# Editing a minibinder against KdgR

The target is the pectin degradation repressor protein KdgR from Coriobacteriia.

Target sequence: MPSRYNPAGHRSTLRVLSIFEALSATKSGLTMAEICRIVGAPKSSLFSILHTMADSDYVSYDETTGRYSIGLKTYLLGKAFDRESGGLSSFETAMRKIVASCGETCQLGVLDHGRVLYISRVDSPQHIRLSSEIGKTLPAHCTAIGKAILSRWDEELVRSLLPVPFEKTTEHAVKNMDDLMRQLEEVRRCGFAYDHQEMAEGVECVAVPIEKGGRLYGLSVSVPAYRFDTEVQNGVEHALSDAKDQLKHVS

Starting binder, a minibinder: SRDAEVEALSRFFEEYGTDEQVALFQRLKSRFKALPPSDEEGRRNELRQMRVLQDYVLRKRLASR

Backbone model:
């Protein structure tokens, strides 16, 4: 039973979480100076926190480069999540099949406070391809994954919980809640959510909602706009539908 | 069971929900209770909405973000 005080959070705890988020967004780690800048805290405040995190193996420190990165114990926490949630492996198997079928990058995400959190990705094998970083967040209202998940929410929940006014992205993005609701009704009717260059110019995305283990996910394929035609769209939709059907049969 | 899960959610929102969140939960609960137990799809859908609201309440909002 969750029982906790959380109107503003504890400052030191928030800093730990922010450090983890900053480190997860990079492949090569971050120096103390870089962490201080990203977290918005002085070195004197972060030194003991980082020392503790490194001593306990949640963070790794490379003395040669002076860089901190995600440590082994944090990886082991992720494995515990995989055991409890039924794991992400069934999703990743389905995602690899999608990429093999359509040749385009496939991504898996969840919603977190009005933003899409990407939790898995299988890259396109093509030389020119789209990529996003695991752990990064994007606004739900203009992403295919976000709209796919929101289509499974009750309208009152969407209006109550999704932040307004909408963060501005491209000129193609939905402008207000009423327009979003119309798009969500289309998603419910046709089974697919679209991001037609709403998040970024030159990027087209198609997504489906997946419910698994009592959680809602969005599964998407991202295609550079220059090669997104009707035949590609049909192939992507077929691949996503097949994956959705297969994931229903995995307990 | 779905009924047991809804009861656990009721206790959760009584303790942690704002007045607005409790009111929203009660509407979802009413819709769930109005469905026949044999309507598995409908009852699962309403339970999903309750879980969405619970997850929103559980997730900490970092005030400094």
């Amino acid at each position: 039973m969750p029982s906790r005080y959380n109107p503003a959070g504890h400052r030191s705890t928030l800093r730990v979480l922010s450090i983890f988020e900053a480190l997860s967004a990079t492949k090569s780690g971050l120096t103390m100076a870089e962490i201080c800048r990203i977290v918005g805290a002085p070195k004197s405040s972060l030194f003991s926190i980082l020392h503790t995190m490194a001593d306990s193996d949640y963070v790794s420190y490379d003395e040669t480069t002076g860089r901190y990165s995600i440590g082994l114990k944090t990886y082991l926490l992720g494995k515990a999540f995989d055991r409890e949630s039924g794991g992400l492996s069934s999703f990743e198997t389905a995602m690899r099949k999608i990429v093999a079928s359509c040749g385009e990058t496939c991504q898996l995400g969840v919603l977190d406070h009005g933003r899409v959190l990407y939790i898995s990705r299988v890259d396109s094998p093509q030389h020119i391809r789209l990529s996003s970083e695991i752990g990064k967040t994007l606004p739900a209202h203009c992403t295919a994954i976000g709209k796919a998940i929101l289509s499974r929410w009750d309208e009152e929940l969407v209006r109550s919980l999704l932040p307004v006014p909408f963060e501005k992205t491209t000129e193609h993005a939905v402008k207000n809640m009423d327009d979003l609701m119309r798009q969500l009704e289309e998603v419910r009717r046709c089974g697919f959510a679209y991001d037609h260059q709403e998040m970024a110019e030159g990027v087209e995305c198609v997504a489906v909602p997946i419910e698994k283990g009592g959680r809602l996910y969005g599964l998407s394929v991202s295609v550079p706009a220059y090669r997104f035609d009707t035949e590609v769209q049909n192939g992507v939709e077929h691949a996503l539908s097949d994956a959705k059907d297969q994931l229903k049969h995995v307990s | 069971s779905r009924d047991a899960e809804v009861e656990a959610l009721s206790r959760f929102f009584e303790e942690y929900g704002t007045d607005e969140q409790v009111a929203l939960f009660q509407r979802l609960k009413s819709r769930f209770k109005a469905l026949p137990p044999s309507d598995e799809e409908g009852r699962r859908n309403e339970l999903r909405q309750m879980r969405v609201l619970q997850d929103y309440v559980l997730r900490k909002r970092l005030a400094s973000r």

The structures and binding effects described here, however plausible, are predictions rather than measurements.

## V to W at position 52

Is this edit predicted to strengthen or weaken the complex? Weaken it. In the binder's third helix, V52 rests against the target's W153 and L157. Tryptophan leaves the candidate without a reliable pose, perhaps because its ring is too bulky here.

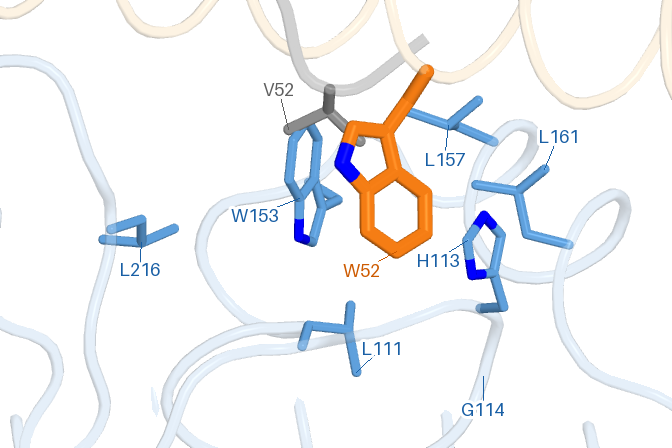
V to W at position 52 near target W153, L157 and L161, with the old side chain gray, the new one orange and target residues blue. Each close-up shows one of several predicted models, with close polar atoms joined by dashes; the text goes by what most predictions agree on, which may be fewer bonds.

## L to W at position 24, V to W at position 52

How is this candidate predicted to fare against the parent sequence, the best design so far? Worse. L24, in the second helix, ordinarily lies against target E156 and L157. The pose is again uncertain, and W52 alone could account for that.

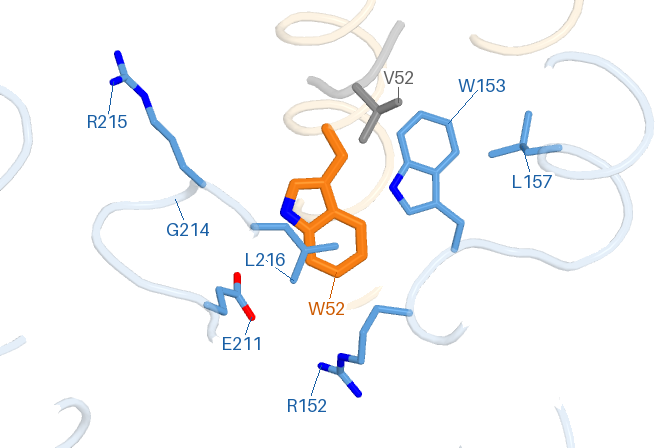
V to W at position 52 near target W153, L157 and L216.

## Q to E at position 49, S to N at position 64

Do these edits make a weaker predicted binder? Yes, and no dependable pose emerges. Both lie in the third helix, where S64 has no lasting contact but Q49 hydrogen-bonds to the backbone of target R152 and D154. Glutamate cannot donate such bonds and brings negative charge near D154, making it the likelier cause, though it is not tested alone.

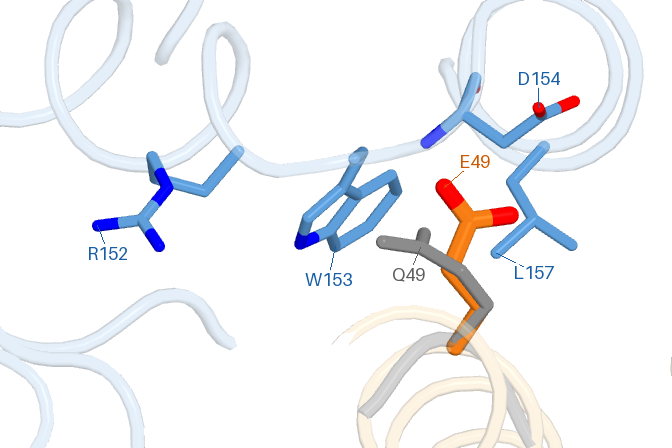
Q to E at position 49, overlaid on the earlier pose, near target R152, W153 and D154.

## L to R at position 58

Does this edit strengthen or weaken the modelled complex? It strengthens it, and the candidate becomes the parent sequence. Neither side chain at this third-helix position touches the target consistently, so local contacts do not explain the gain. The pose shifts: binder R27 trades its salt bridge with target E156 for one with D154, and binder E41 pairs with target R152.

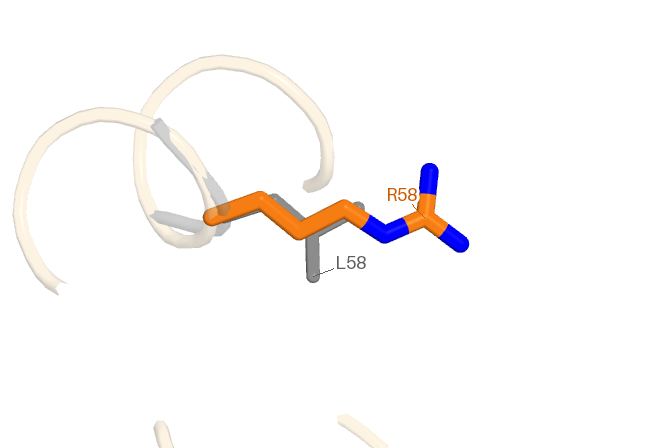
L to R at position 58, with the old binder overlaid on the new pose and no target residue close enough to draw.

## R to L at position 27, R to N at position 48

How is this pair expected to compare with the parent sequence? Far worse, with no trustworthy pose. In the parent sequence, second-helix R27 forms a salt bridge with target D154. Third-helix R48 forms one with target E211, hydrogen-bonds to the G214 backbone and leans on L216. Neutral replacements cannot keep either salt bridge, but this candidate does not separate their effects.

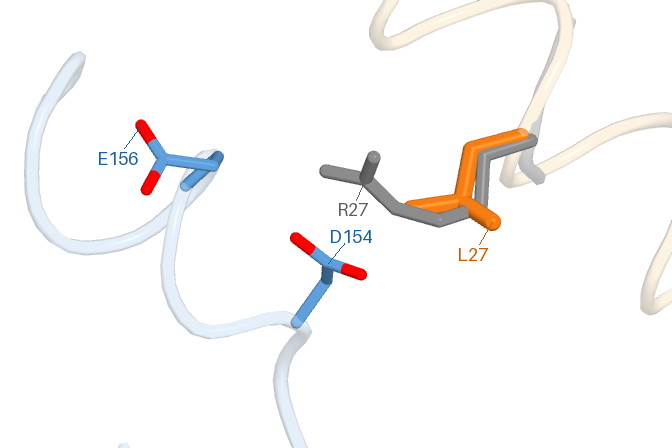
R to L at position 27, overlaid on the earlier pose, near target D154 and E156.

## N to L at position 45, R to N at position 48

Is this a weaker predicted binder? Not weaker, just about equivalent, so the parent sequence stays. Third-helix position 45 gives up a hydrogen bond to the target's R152 backbone, and N48 only grazes G214. L45 now lies against target E211 and L216, possibly filling in for the arginine. R48 therefore looks replaceable, casting suspicion on position 27 in the previous candidate.

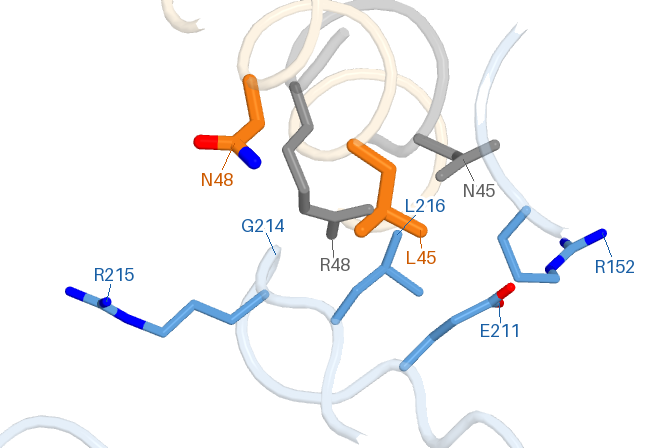
N to L at position 45 and R to N at position 48 near target R152, E211, G214 and L216.

## N to A at position 45, V to L at position 52

Are these edits predicted to strengthen or weaken the complex? Weaken it. Alanine loses the hydrogen bond to the target's R152 backbone and adds no contact. In a shifted pose, L52 touches only target W153, whereas valine also reached L161. Either the lost bond or leucine's different shape could be responsible.

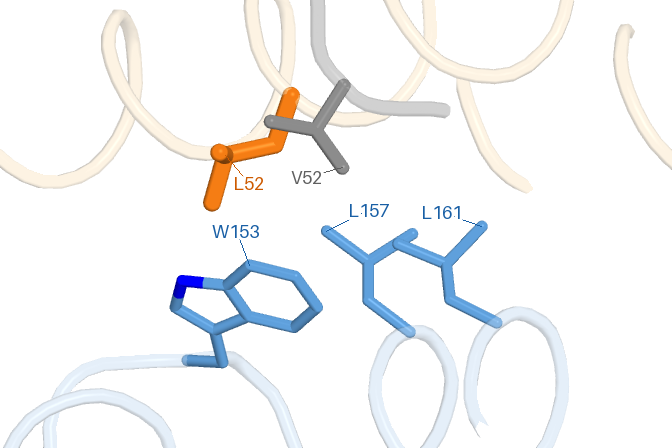
V to L at position 52 near target W153, L157 and L161.

## L to I at position 62

How does this candidate compare with the parent sequence in the predictions? About equally, and it is not kept. Near the end of the third helix, L62 only brushes target N6 and A8, and isoleucine makes no lasting contact. There seems to be little to lose here.

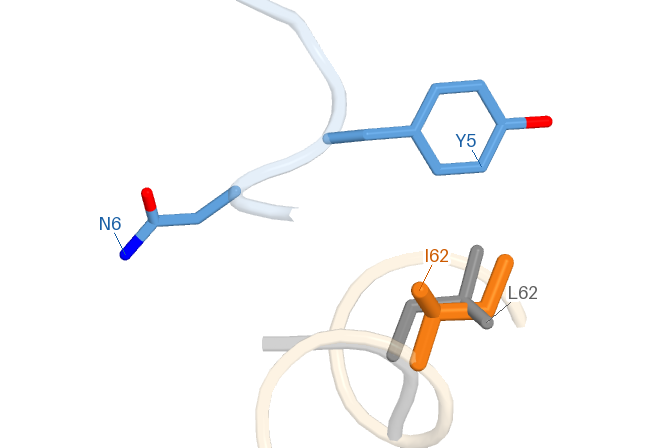
L to I at position 62 near target Y5 and N6.

## E to A at position 41, R to K at position 59

Do these third-helix edits weaken predicted binding? Yes. K59 keeps arginine's hydrogen bond and packing with target H113. A41 escapes the like charge of target E211 but loses the salt bridge to R152. That loss is a plausible cause, though neither edit is isolated.

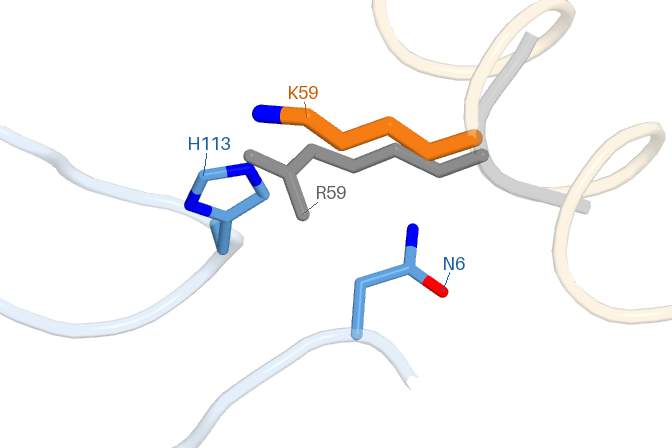
R to K at position 59 near target N6 and H113.

## R to K at position 31, V to I at position 52

Does this pair strengthen or weaken the computed complex? It strengthens it, and both edits enter the parent sequence. Second-helix K31 keeps the salt bridge to target D154. I52 lies against target W153 and L157 rather than W153 and L161, retaining valine's branching near the backbone.

As the pose shifts, binder R27 returns to target E156, binder L28 meets L157, and binder Q49 regains its bond to the R152 backbone, while binder E41 loses its salt bridge. Neither edit can be credited alone.

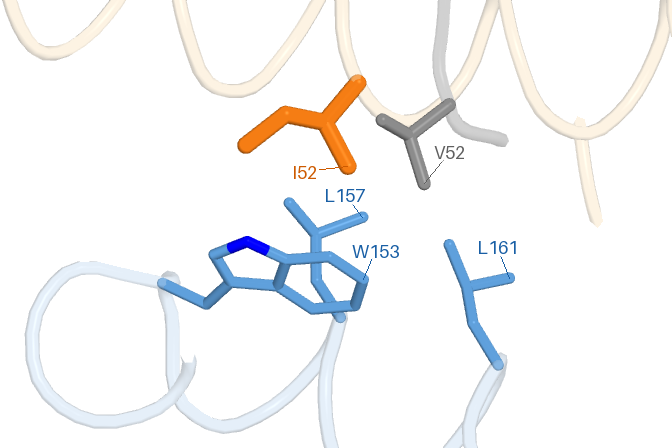
V to I at position 52 near target W153, L157 and L161.

## I to T at position 52

How is this candidate expected to fare against the parent sequence? About equally, so isoleucine stays. Threonine keeps contact with target W153 but loses L157, while the shifted pose restores binder E41's salt bridge to target R152. Valine, isoleucine and threonine all branch at the first side-chain carbon, so compact shape may matter more than strict hydrophobicity.

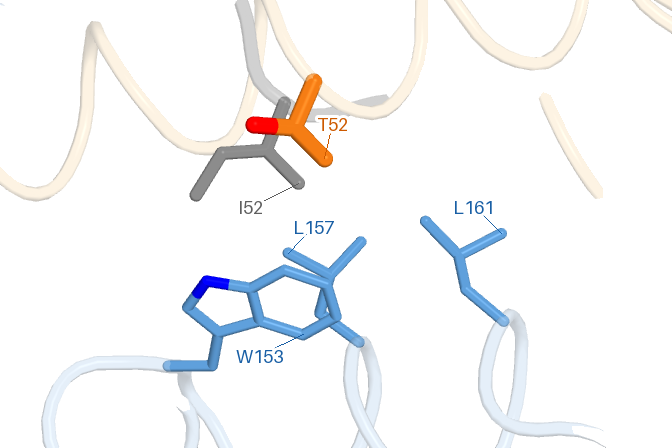
I to T at position 52 near target W153, L157 and L161.

## R to W at position 61

Does this edit make a weaker predicted binder? Yes. Late in the third helix, R61 has no regular partner, whereas tryptophan settles against target R11. However, the pose moves, separating binder L28 from target L157 and binder Q49 from the R152 backbone. The peripheral contact may come at the expense of central ones.

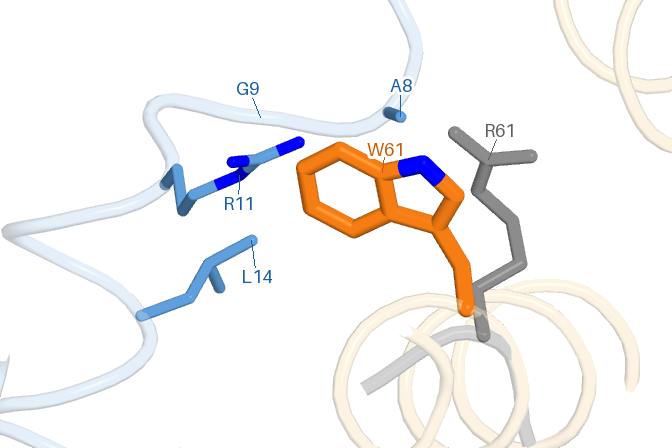
R to W at position 61, with the old binder overlaid on the new pose, near target A8, R11 and L14.

## R to L at position 27

Is this edit alone predicted to strengthen or weaken the complex? Weaken it greatly. Leucine still touches target E156 but cannot form arginine's salt bridge. Binder K31 picks up E156 in the shifted pose, while binder R44 loses target E211 and binder L28 loses L157. Both candidates carrying L27 suffer badly, suggesting that this acidic patch needs a positive partner at position 27.

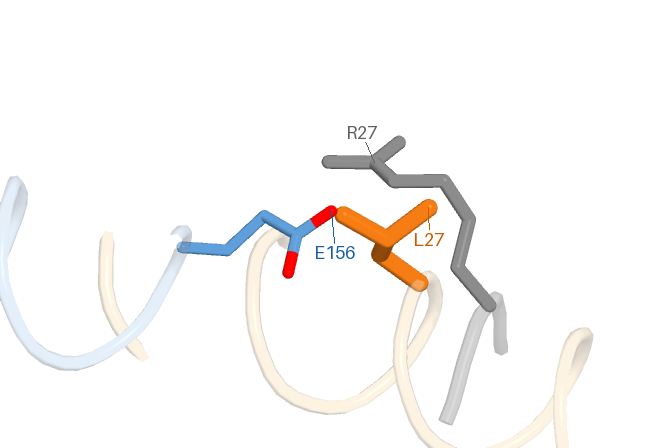
R to L at position 27 beside target E156.

## E to Y at position 46, Q to N at position 49

How do these third-helix edits fare in the predictions? Better, and both join the parent sequence. E46 had no consistent contact, but tyrosine rests on target D154 and removes a negative charge near it. The shorter N49 preserves the hydrogen bonds to the target's R152 and D154 backbone and still touches W153 and L157. Binder N45 also bonds to the R152 backbone, and binder K31 adds a salt bridge to target E156. Either edit, or both, could supply the gain.

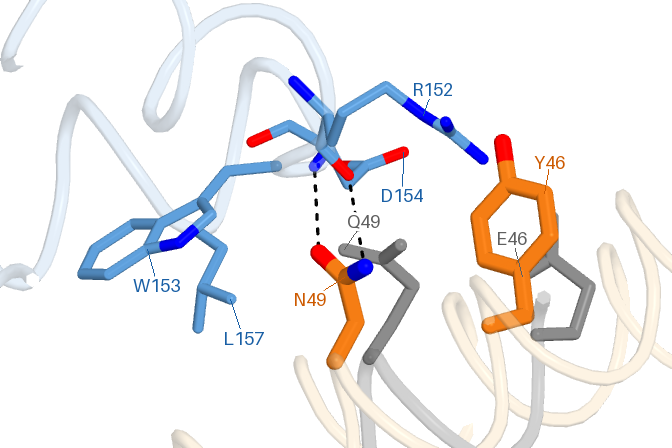
E to Y at position 46 and Q to N at position 49 near target R152, W153, D154 and L157.

## N to F at position 45

Is this a weaker binder in the modelling? Yes. Phenylalanine spreads across target R152, W153 and D154 but cannot keep asparagine's hydrogen bond to the R152 backbone. Binder N49 loses its bond there too, although binder R48 gains one, and binder Y46 leaves D154. The ring probably disturbs this polar network more than the smaller leucine did earlier.

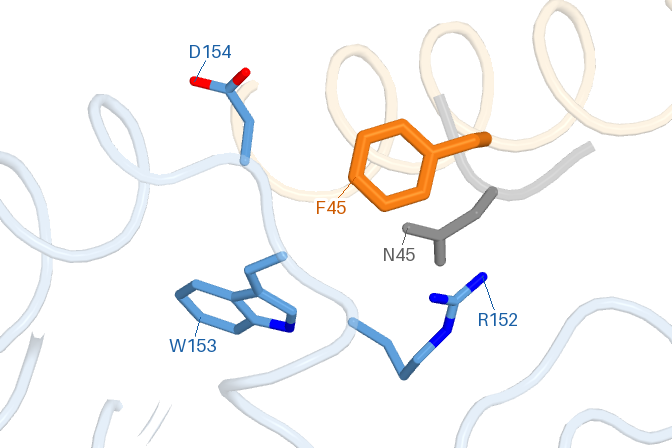
N to F at position 45 near target R152, W153 and D154.

## R to I at position 48, R to W at position 61

Do these edits strengthen or weaken the predicted complex? Neither, so they are not kept. I48 loses the salt bridge to target E211 but packs against E211, G214 and L216, suggesting that nonpolar contact can serve here. In this shifted pose, W61 finds no stable partner. Because W61 was unfavorable in an earlier parent sequence, opposing effects may be cancelling.

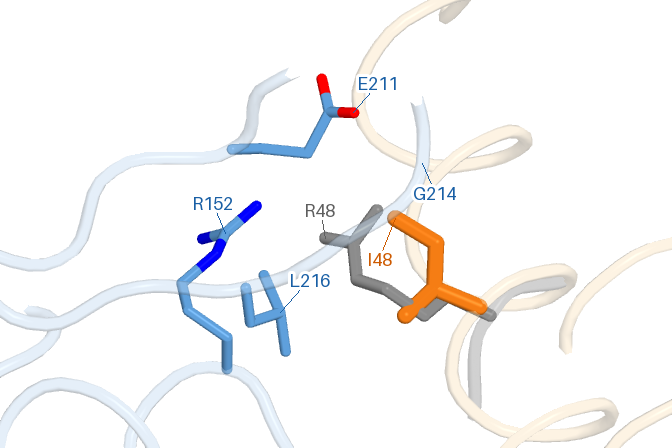
R to I at position 48 near target E211, G214 and L216.

## What KdgR wants from a binder

The best design carries R to K at position 31, E to Y at position 46, Q to N at position 49, V to I at position 52 and L to R at position 58. It is predicted to bind far better than the starting binder, with a confidently modelled interface.

Its sequence: SRDAEVEALSRFFEEYGTDEQVALFQRLKSKFKALPPSDEEGRRNYLRNMRILQDYVRRKRLASR

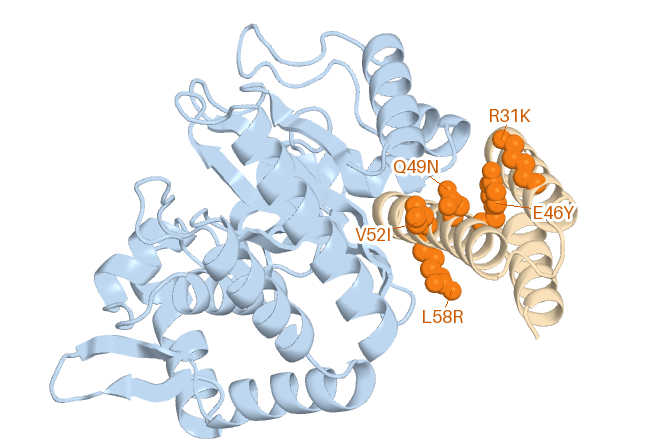
The whole final complex, with the target pale blue, the binder pale orange and side chains that differ from the start as orange spheres.

The predictions favor positive side chains at binder positions 27 and 31, facing target E156 and D154, with the clearest evidence for R27. They favor neutral amides at 45 and 49 to bond with the target backbone around R152, alongside Y46 against D154. Position 52 suits a compact, branched residue against target W153 and L157, while binder L24, L53 and Y56 cover L157 and L161.

At the edges, binder E41 pairs with target R152, binder R44 and R48 with E211, and binder R59 hydrogen-bonds to H113, though position 48 appears tolerant. R58 is favored despite having no steady contact.

The predictions argue against leucine at 27, large rings at 45 or 52 and, less firmly, glutamate at 49, alanine at 41 or tryptophan at 61. Added bulk seems a poor trade when it disturbs the central salt bridges and backbone hydrogen bonds.